Biochemist: A loop proline, flanked by an alanine and a glutamate, marks this site on the enamine deaminase RidA from Actinomycetes.

The target sequence is MTQRRTVASGTEYESFVGYSRAVRTGPYIAVAGTTGAGPDAAAQARDALCRIGIALEEAGASLTDVVRTRMYVTDIALWREVGAVHAEFFGDIRPVTTMVEVSALIAPELMVEIEADAYLDR

The starting design, a 93-residue minibinder, is SEAERYLREAREDFAFLLRMLEEFEDGDLSEVPPEVVDAFEETKEDVKNAKLAARRAGDEEALERLRALMREYAGSEVPRFRDELMDELARRR

Predicted starting complex, target first:
Amino acid sequence: MTQRRTVASGTEYESFVGYSRAVRTGPYIAVAGTTGAGPDAAAQARDALCRIGIALEEAGASLTDVVRTRMYVTDIALWREVGAVHAEFFGDIRPVTTMVEVSALIAPELMVEIEADAYLDR
Amino acid sequence: SEAERYLREAREDFAFLLRMLEEFEDGDLSEVPPEVVDAFEETKEDVKNAKLAARRAGDEEALERLRALMREYAGSEVPRFRDELMDELARRR
Repeated sequence: MTQRRTVASGTEYESFVGYSRAVRTGPYIAVAGTTGAGPDAAAQARDALCRIGIALEEAGASLTDVVRTRMYVTDIALWREVGAVHAEFFGDIRPVTTMVEVSALIAPELMVEIEADAYLDR
Repeated sequence: SEAERYLREAREDFAFLLRMLEEFEDGDLSEVPPEVVDAFEETKEDVKNAKLAARRAGDEEALERLRALMREYAGSEVPRFRDELMDELARRR
């Protein structure tokens, strides 16, 4: 049976919904949709990617192991702003990515949510 | 306009939410009053509807006002309480 490891978010919401911050099974790591704090989309994206990096490290990986990102925004007109932050973190790593607009995220102030998949062959 | 109506409603819901949460001010939030959870959800719905209505009408000015409102919301004290509000929302289902 493949070894499965979880990284907890530490909230009651996690228990009621039944989710983990990240899950590693063998070389594959999935990091849950992550939001960040900040007064604008760039700040929120930057904080979210920092938090994804922390979750990856807790699972034994790093941003260099990321193969796919997905970015969910509430206003696609902000794609350049959010994309610039993504390039700040992944400009040399260049994972495959998707950015799409959604009608809403879980809280009214949230402008961007990011999820990541990593693959670590070590 | 329909977009302006939803935008006005979103601002009213935000103002109510902010006022109620300021009364908790670093206090224990082990249980949030039902009307605060309601305002949290209503704000989200009004923001969504304002966006949809403004897009349908091609109302770029309403979209800019909505973006400004979202920045104001994101910079307020309300996000400090997001996890507590989400926990309470989950328990109500």

How do they meet?

Structural biologist: Every structure and binding effect here is computed, not measured. That proline, P108, lies in a target loop running from V102 to M111, which binder helices 2, 3 and 4 all touch.

Biochemist: Binder A74, in helix 3, rests against target P39 and E109. In what direction, if any, would A74M move binding?

Structural biologist: Sharply downward, by prediction. No reliable bound arrangement emerges, so I can only infer that methionine is too long for the space.

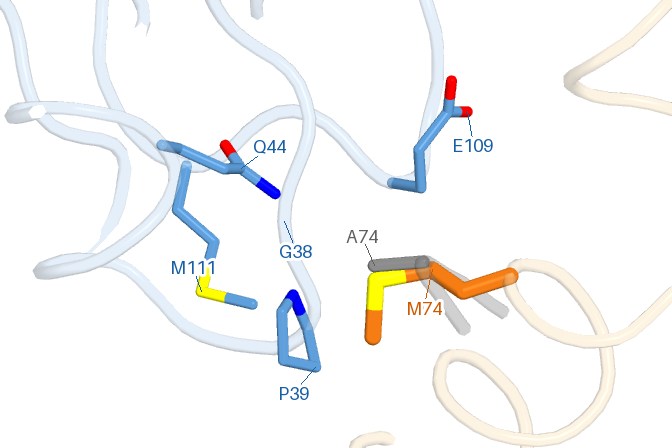
A74M near target P39 and E109, with the old side chain gray, the new one orange and target residues blue. The close-ups each come from a single predicted structure, whose polar contacts are dashed; the text follows the consensus of the predictions, so the two can differ.

Biochemist: Does A74V, a smaller mutation at the same spot, strengthen the binder's hold?

Structural biologist: No, predicted binding gets much weaker, again without a trustworthy pose. Even valine may be too bulky, and its branching suits helices poorly.

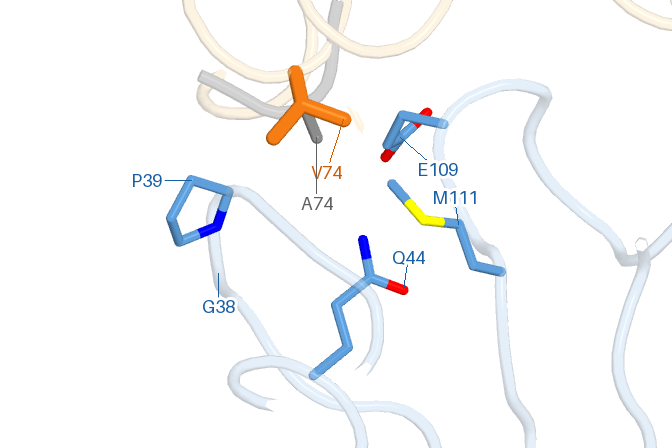
A74V beside target P39 and E109.

Biochemist: Binder K51, in helix 2, pairs with target E101 and hydrogen-bonds to the backbone of target T74, V102 and S103. What would you expect from K51P?

Structural biologist: Expect weaker binding, likely. Proline makes no lasting contact. Binder V47 gains target P108, but binder F40 loses its packing and K44 its backbone hydrogen bond. Proline removes the charged amine and probably distorts the helix too.

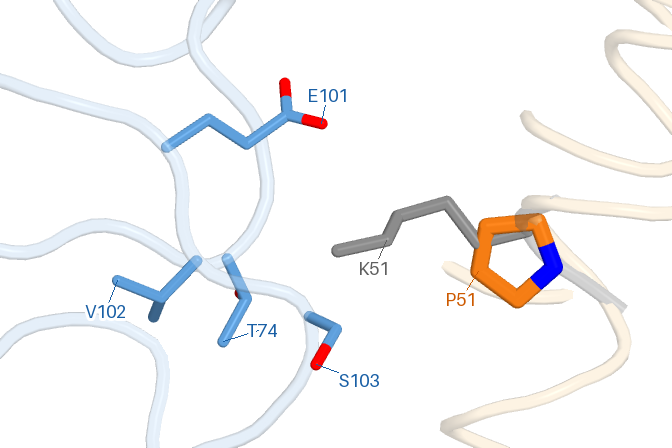
K51P with target T74, E101, V102 and S103.

Biochemist: Binder M86, in helix 4, touches target Y13 and I106. Tell me what M86L does to affinity.

Structural biologist: It raises predicted affinity, making this variant the current lead. Leucine keeps only the I106 contact, so contacts alone don't explain the gain. Perhaps a less flexible side chain costs less to hold in place.

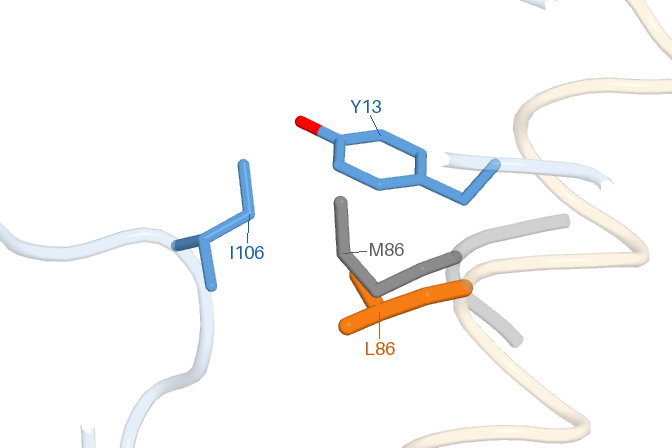
M86L with target Y13 and I106.

Biochemist: Binder V47, in helix 2, has no consistent target contact. With M86L in place, which way, if any, would V47F move binding?

Structural biologist: Upward, in the model, so the current lead becomes M86L+V47F. The phenylalanine reaches target P108, and aromatic rings pack well against proline. That plausibly outweighs two losses: binder D87's hydrogen bond to the target E12 backbone, and binder A90's contact with target Y13.

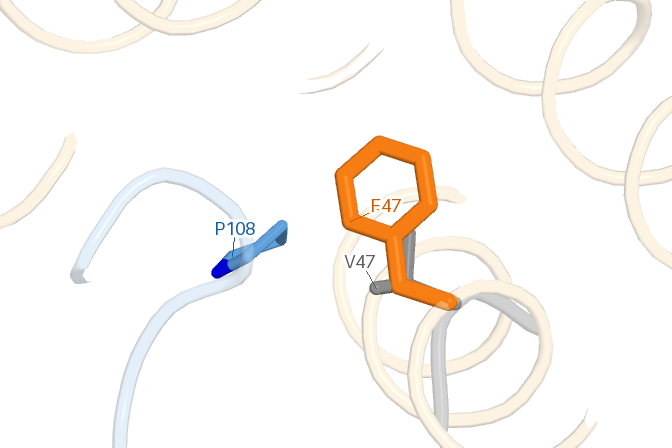
V47F beside target P108.

Biochemist: In this lead, binder A74 sits against target P39. Does A74E strengthen the hold?

Structural biologist: No, computed binding is far weaker, and the binder cannot be placed with confidence. Target E109 might repel the glutamate, but neutral methionine and valine also fare badly, so crowding is the simpler inference.

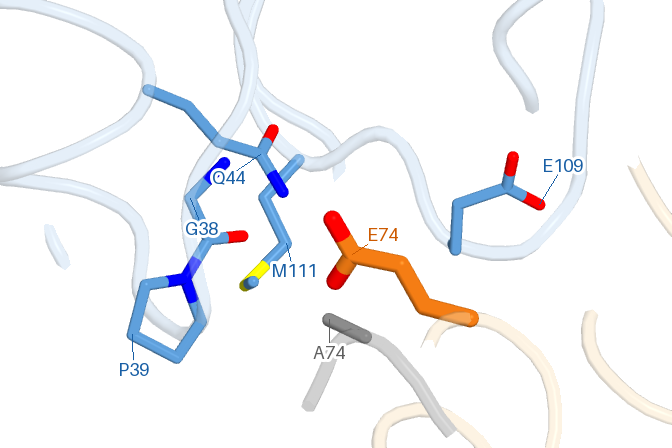
A74E near target P39, E109 and M111.

Biochemist: Binder R67, in helix 3, forms a salt bridge with target D75. What would you expect from R67H?

Structural biologist: Expect much weaker binding. Histidine still touches D75 and hydrogen-bonds to it, and binder A90 picks up target E12, but the salt bridge is gone. A short, mostly neutral ring seems a poor substitute for a positive charge.

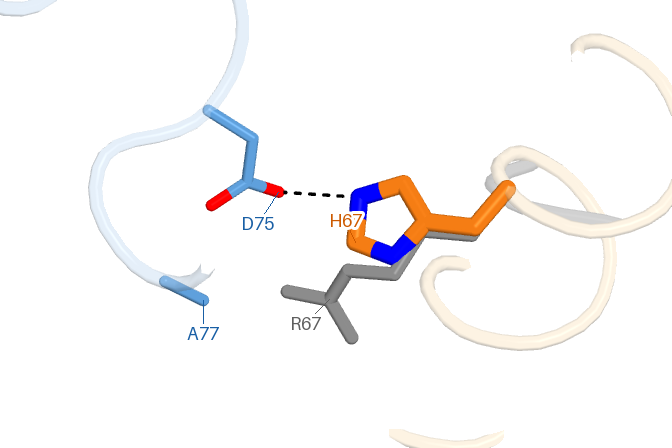
R67H with target D75 and A77.

Biochemist: Binder K48, in helix 2, leans on target S103. What does K48S do to affinity?

Structural biologist: It lowers it, by prediction. Serine trades that packing for a hydrogen bond to the S103 backbone, which may be worth less because water competes for such bonds.

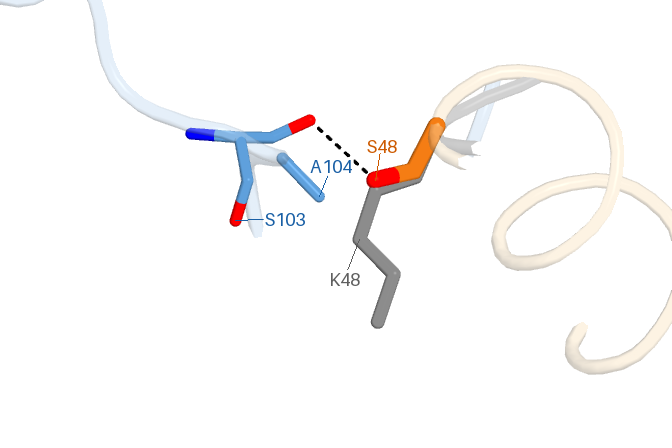
K48S beside target S103 and A104.

Biochemist: Binder K44, also in helix 2, lies along target I106, A107 and P108 and hydrogen-bonds to the I106 backbone. Where would K44L move binding?

Structural biologist: Steeply downward, in the model, leaving no dependable pose. Leucine is nonpolar like those neighbours, but its side chain cannot donate a hydrogen bond, and that is probably the costly loss.

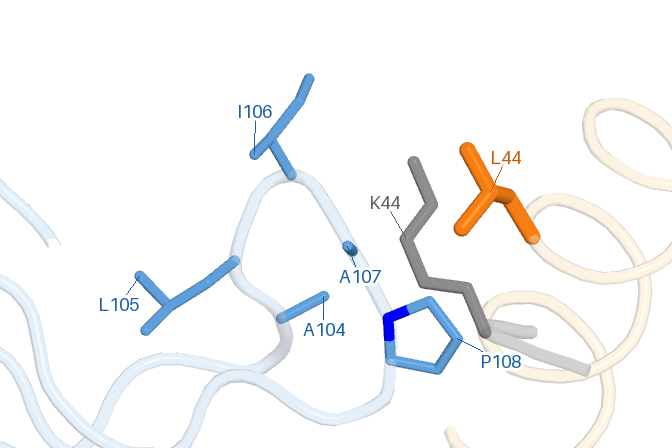
K44L with the target loop from A104 to P108.

Biochemist: Binder R55, further along helix 2, forms salt bridges with target D75 and E101. Does R55Y tighten the hold?

Structural biologist: No, predicted binding gets far weaker, and no convincing complex forms. Tyrosine presumably leaves both carboxylates short of a positive partner.

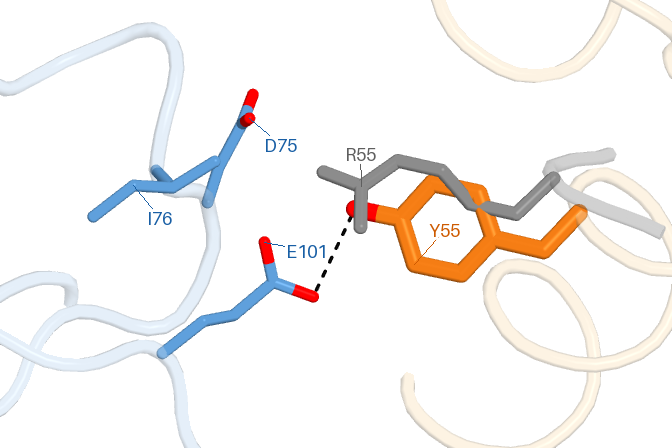
R55Y near target D75, I76 and E101.

Biochemist: Binder P79, in helix 4, touches target E109. What should I expect from P79Y?

Structural biologist: Much weaker binding, likely. Tyrosine also touches E109, so the contacts offer no explanation. Proline may shape the start of that helix, or the larger ring may fit awkwardly.

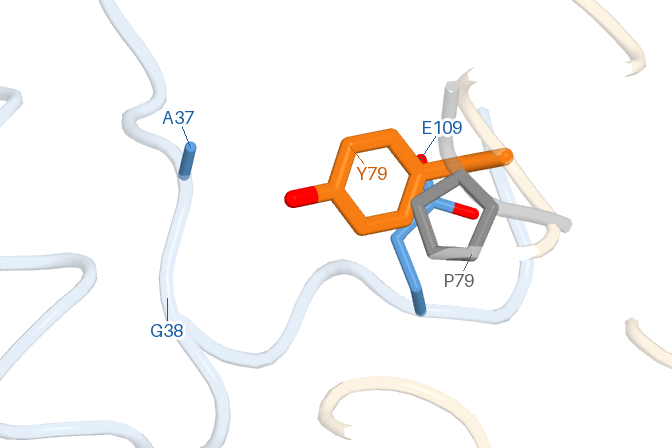
P79Y with target A37, G38 and E109.

Biochemist: Binder R71, in helix 3, contacts target D40 and forms a salt bridge with target E81. Tell me what R71Q does to affinity.

Structural biologist: It lowers computed affinity. Glutamine keeps D40 and adds target M111, but loses the salt bridge, which suggests the charge is useful.

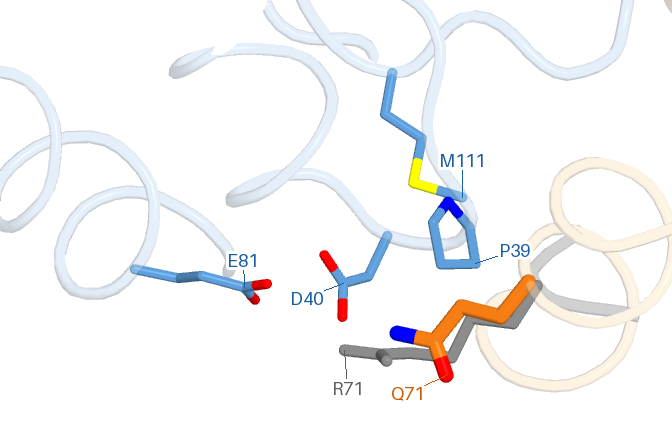
R71Q among target D40, E81 and M111.

Biochemist: And reversing that charge with R71E: in what direction would binding go?

Structural biologist: Downward from the current lead, by prediction. Glutamate likewise touches target D40 and M111, while binder R67 gains target L78. Both mutations give up the pairing with target E81, the likely shared cause.

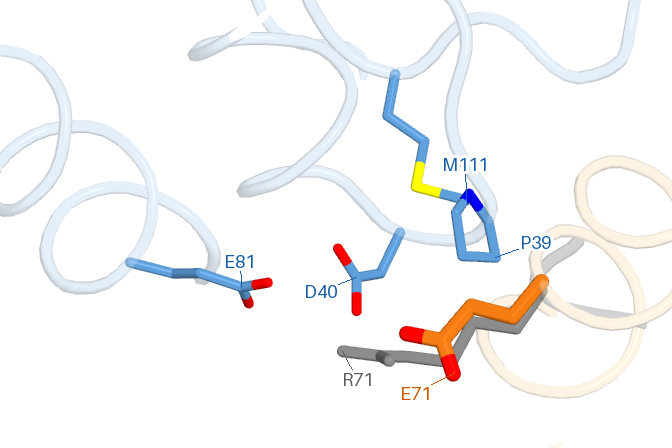
R71E among target D40, E81 and M111.

Biochemist: Binder M70, in helix 3, rests on target M111. Does M70R strengthen the hold?

Structural biologist: Yes, it strengthens modelled binding, and the current lead is now M86L+V47F+M70R. Arginine keeps M111, adds target E109 and hydrogen-bonds to the backbone of target P108. Its long stem apparently does methionine's job while its tip secures the loop.

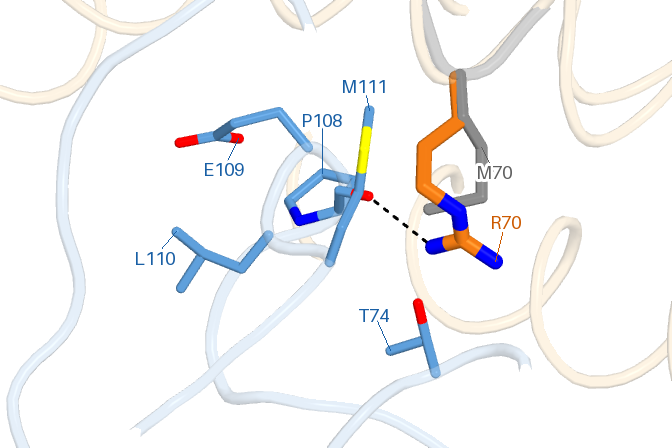
M70R with target P108, E109 and M111.

Biochemist: Binder F40, in helix 2, only grazes target P108 in this lead. What would you expect from F40Y?

Structural biologist: Expect roughly unchanged binding, so the lead keeps F40. Tyrosine lies against target A107, P108 and E109 and hydrogen-bonds to E109. Binder R70 and R82 gain contacts, but R70 and A74 lose theirs with target E109, so the changes may cancel.

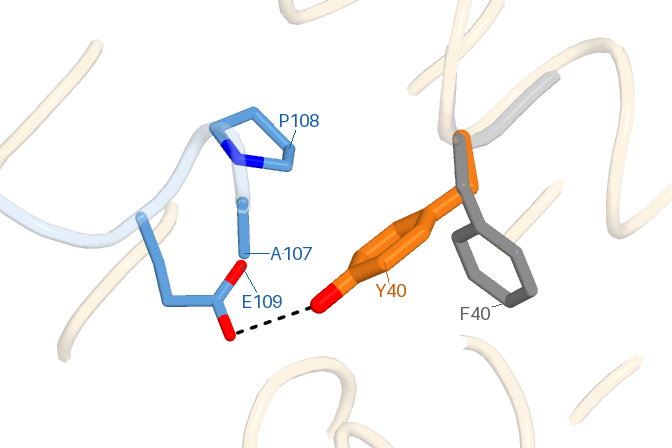
F40Y beside target A107, P108 and E109.

Biochemist: Binder Y73, in helix 3, lies against target P108 and E109. What does Y73M do to affinity?

Structural biologist: It leaves predicted affinity about the same, and Y73 stays. Methionine touches the same pair, while binder F40 gains target A107 and P108, and binder R70 gains target T74. An aromatic ring seems optional here.

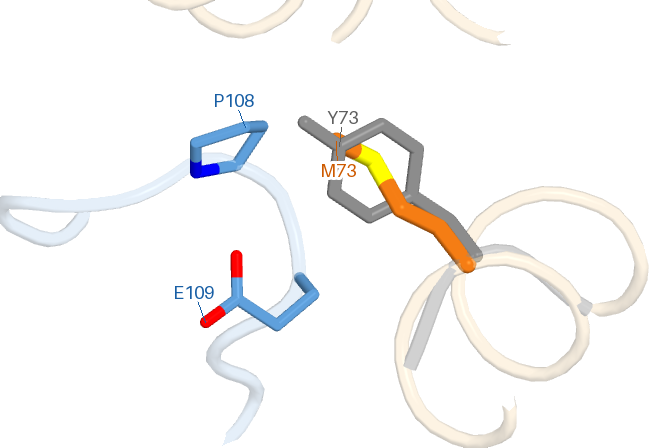
Y73M beside target P108 and E109.

Biochemist: Binder R82, in helix 4, makes a salt bridge with target E109. Which way, if any, would R82W move binding?

Structural biologist: Downward, in the model. Tryptophan merely brushes target I106 and A107. Binder R91 gains target E12, but binder K44 slips off target A107 and P108. Bulk apparently cannot replace the charge pair.

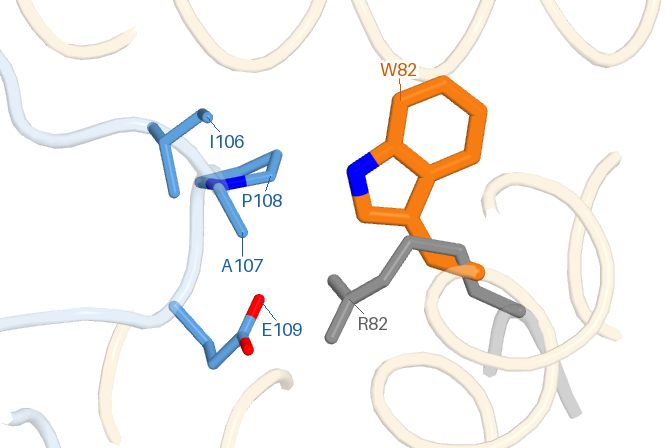
R82W with target I106, A107 and E109.

Biochemist: Does R82E, facing that same target glutamate, strengthen the hold?

Structural biologist: No, computed binding gets weaker. A negative charge now sits near target E109. Repulsion may contribute, but tryptophan also weakens predicted binding, which points to the missing salt bridge.

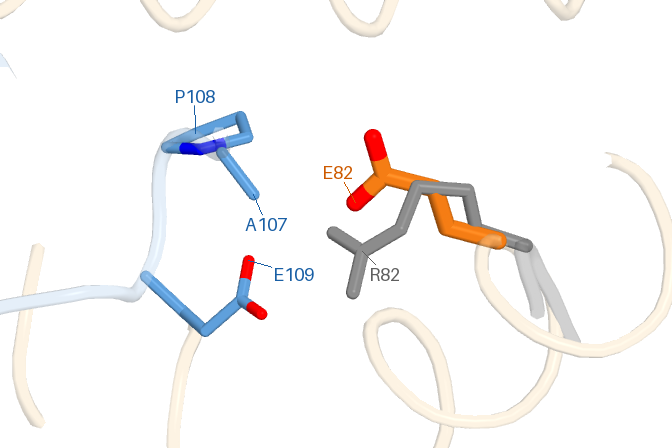
R82E with target A107, P108 and E109.

Biochemist: Binder K48 still leans on target S103. What would you expect from K48V?

Structural biologist: Expect roughly unchanged binding, so K48 stays. Valine preserves the packing against S103 that serine loses, suggesting that this position depends more on its carbon atoms than on its charge.

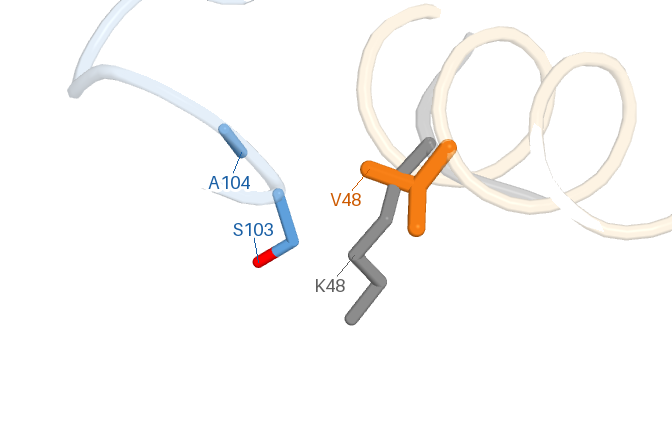
K48V beside target S103 and A104.

Biochemist: Which design comes out best overall?

Structural biologist: M86L+V47F+M70R, which is predicted to bind far better than the starting design and has a confidently modelled interface.

Its sequence is SEAERYLREAREDFAFLLRMLEEFEDGDLSEVPPEVVDAFEETKEDFKNAKLAARRAGDEEALERLRALRREYAGSEVPRFRDELLDELARRR

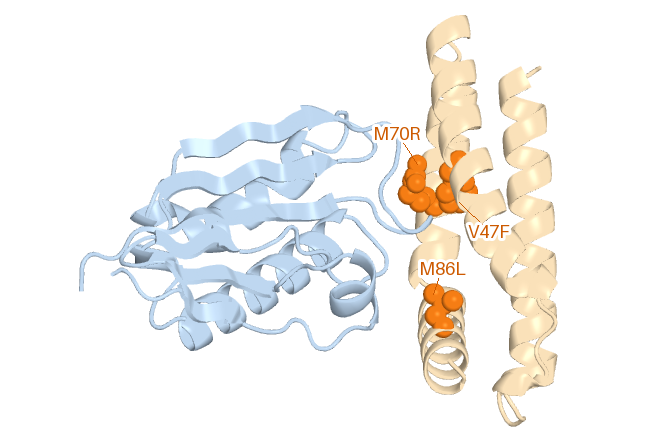
The final complex, with the target pale blue, the binder pale orange and the side chains of M86L, V47F and M70R as orange spheres.

Biochemist: So what does this target want from a binder?

Structural biologist: The predictions favor long, positive side chains facing its acidic residues: binder K51, R55 and R67 at the patch formed by target D75 and E101, and binder R82 at target E109. They also prefer arginine at binder 71, although its salt bridge is absent from the final model. Binder K44, K51 and R70 supply hydrogen bonds to the backbone of the target's loops.

For packing, they favor phenylalanine at binder 47, against target P108, and leucine at binder 86, though that leucine shows no steady contact in the final complex. Binder 74 does best as a small alanine and 79 as proline. There is some freedom at binder 40, 48 and 73, which accept tyrosine, valine and methionine respectively.

They argue against enlarging binder 74 or 79, putting proline at 51, leucine at 44 or serine at 48, and neutralizing or reversing the charges that form salt bridges. An added hydrogen bond is no guarantee: the one that accompanies a predicted gain, from binder R70, comes with the original packing preserved.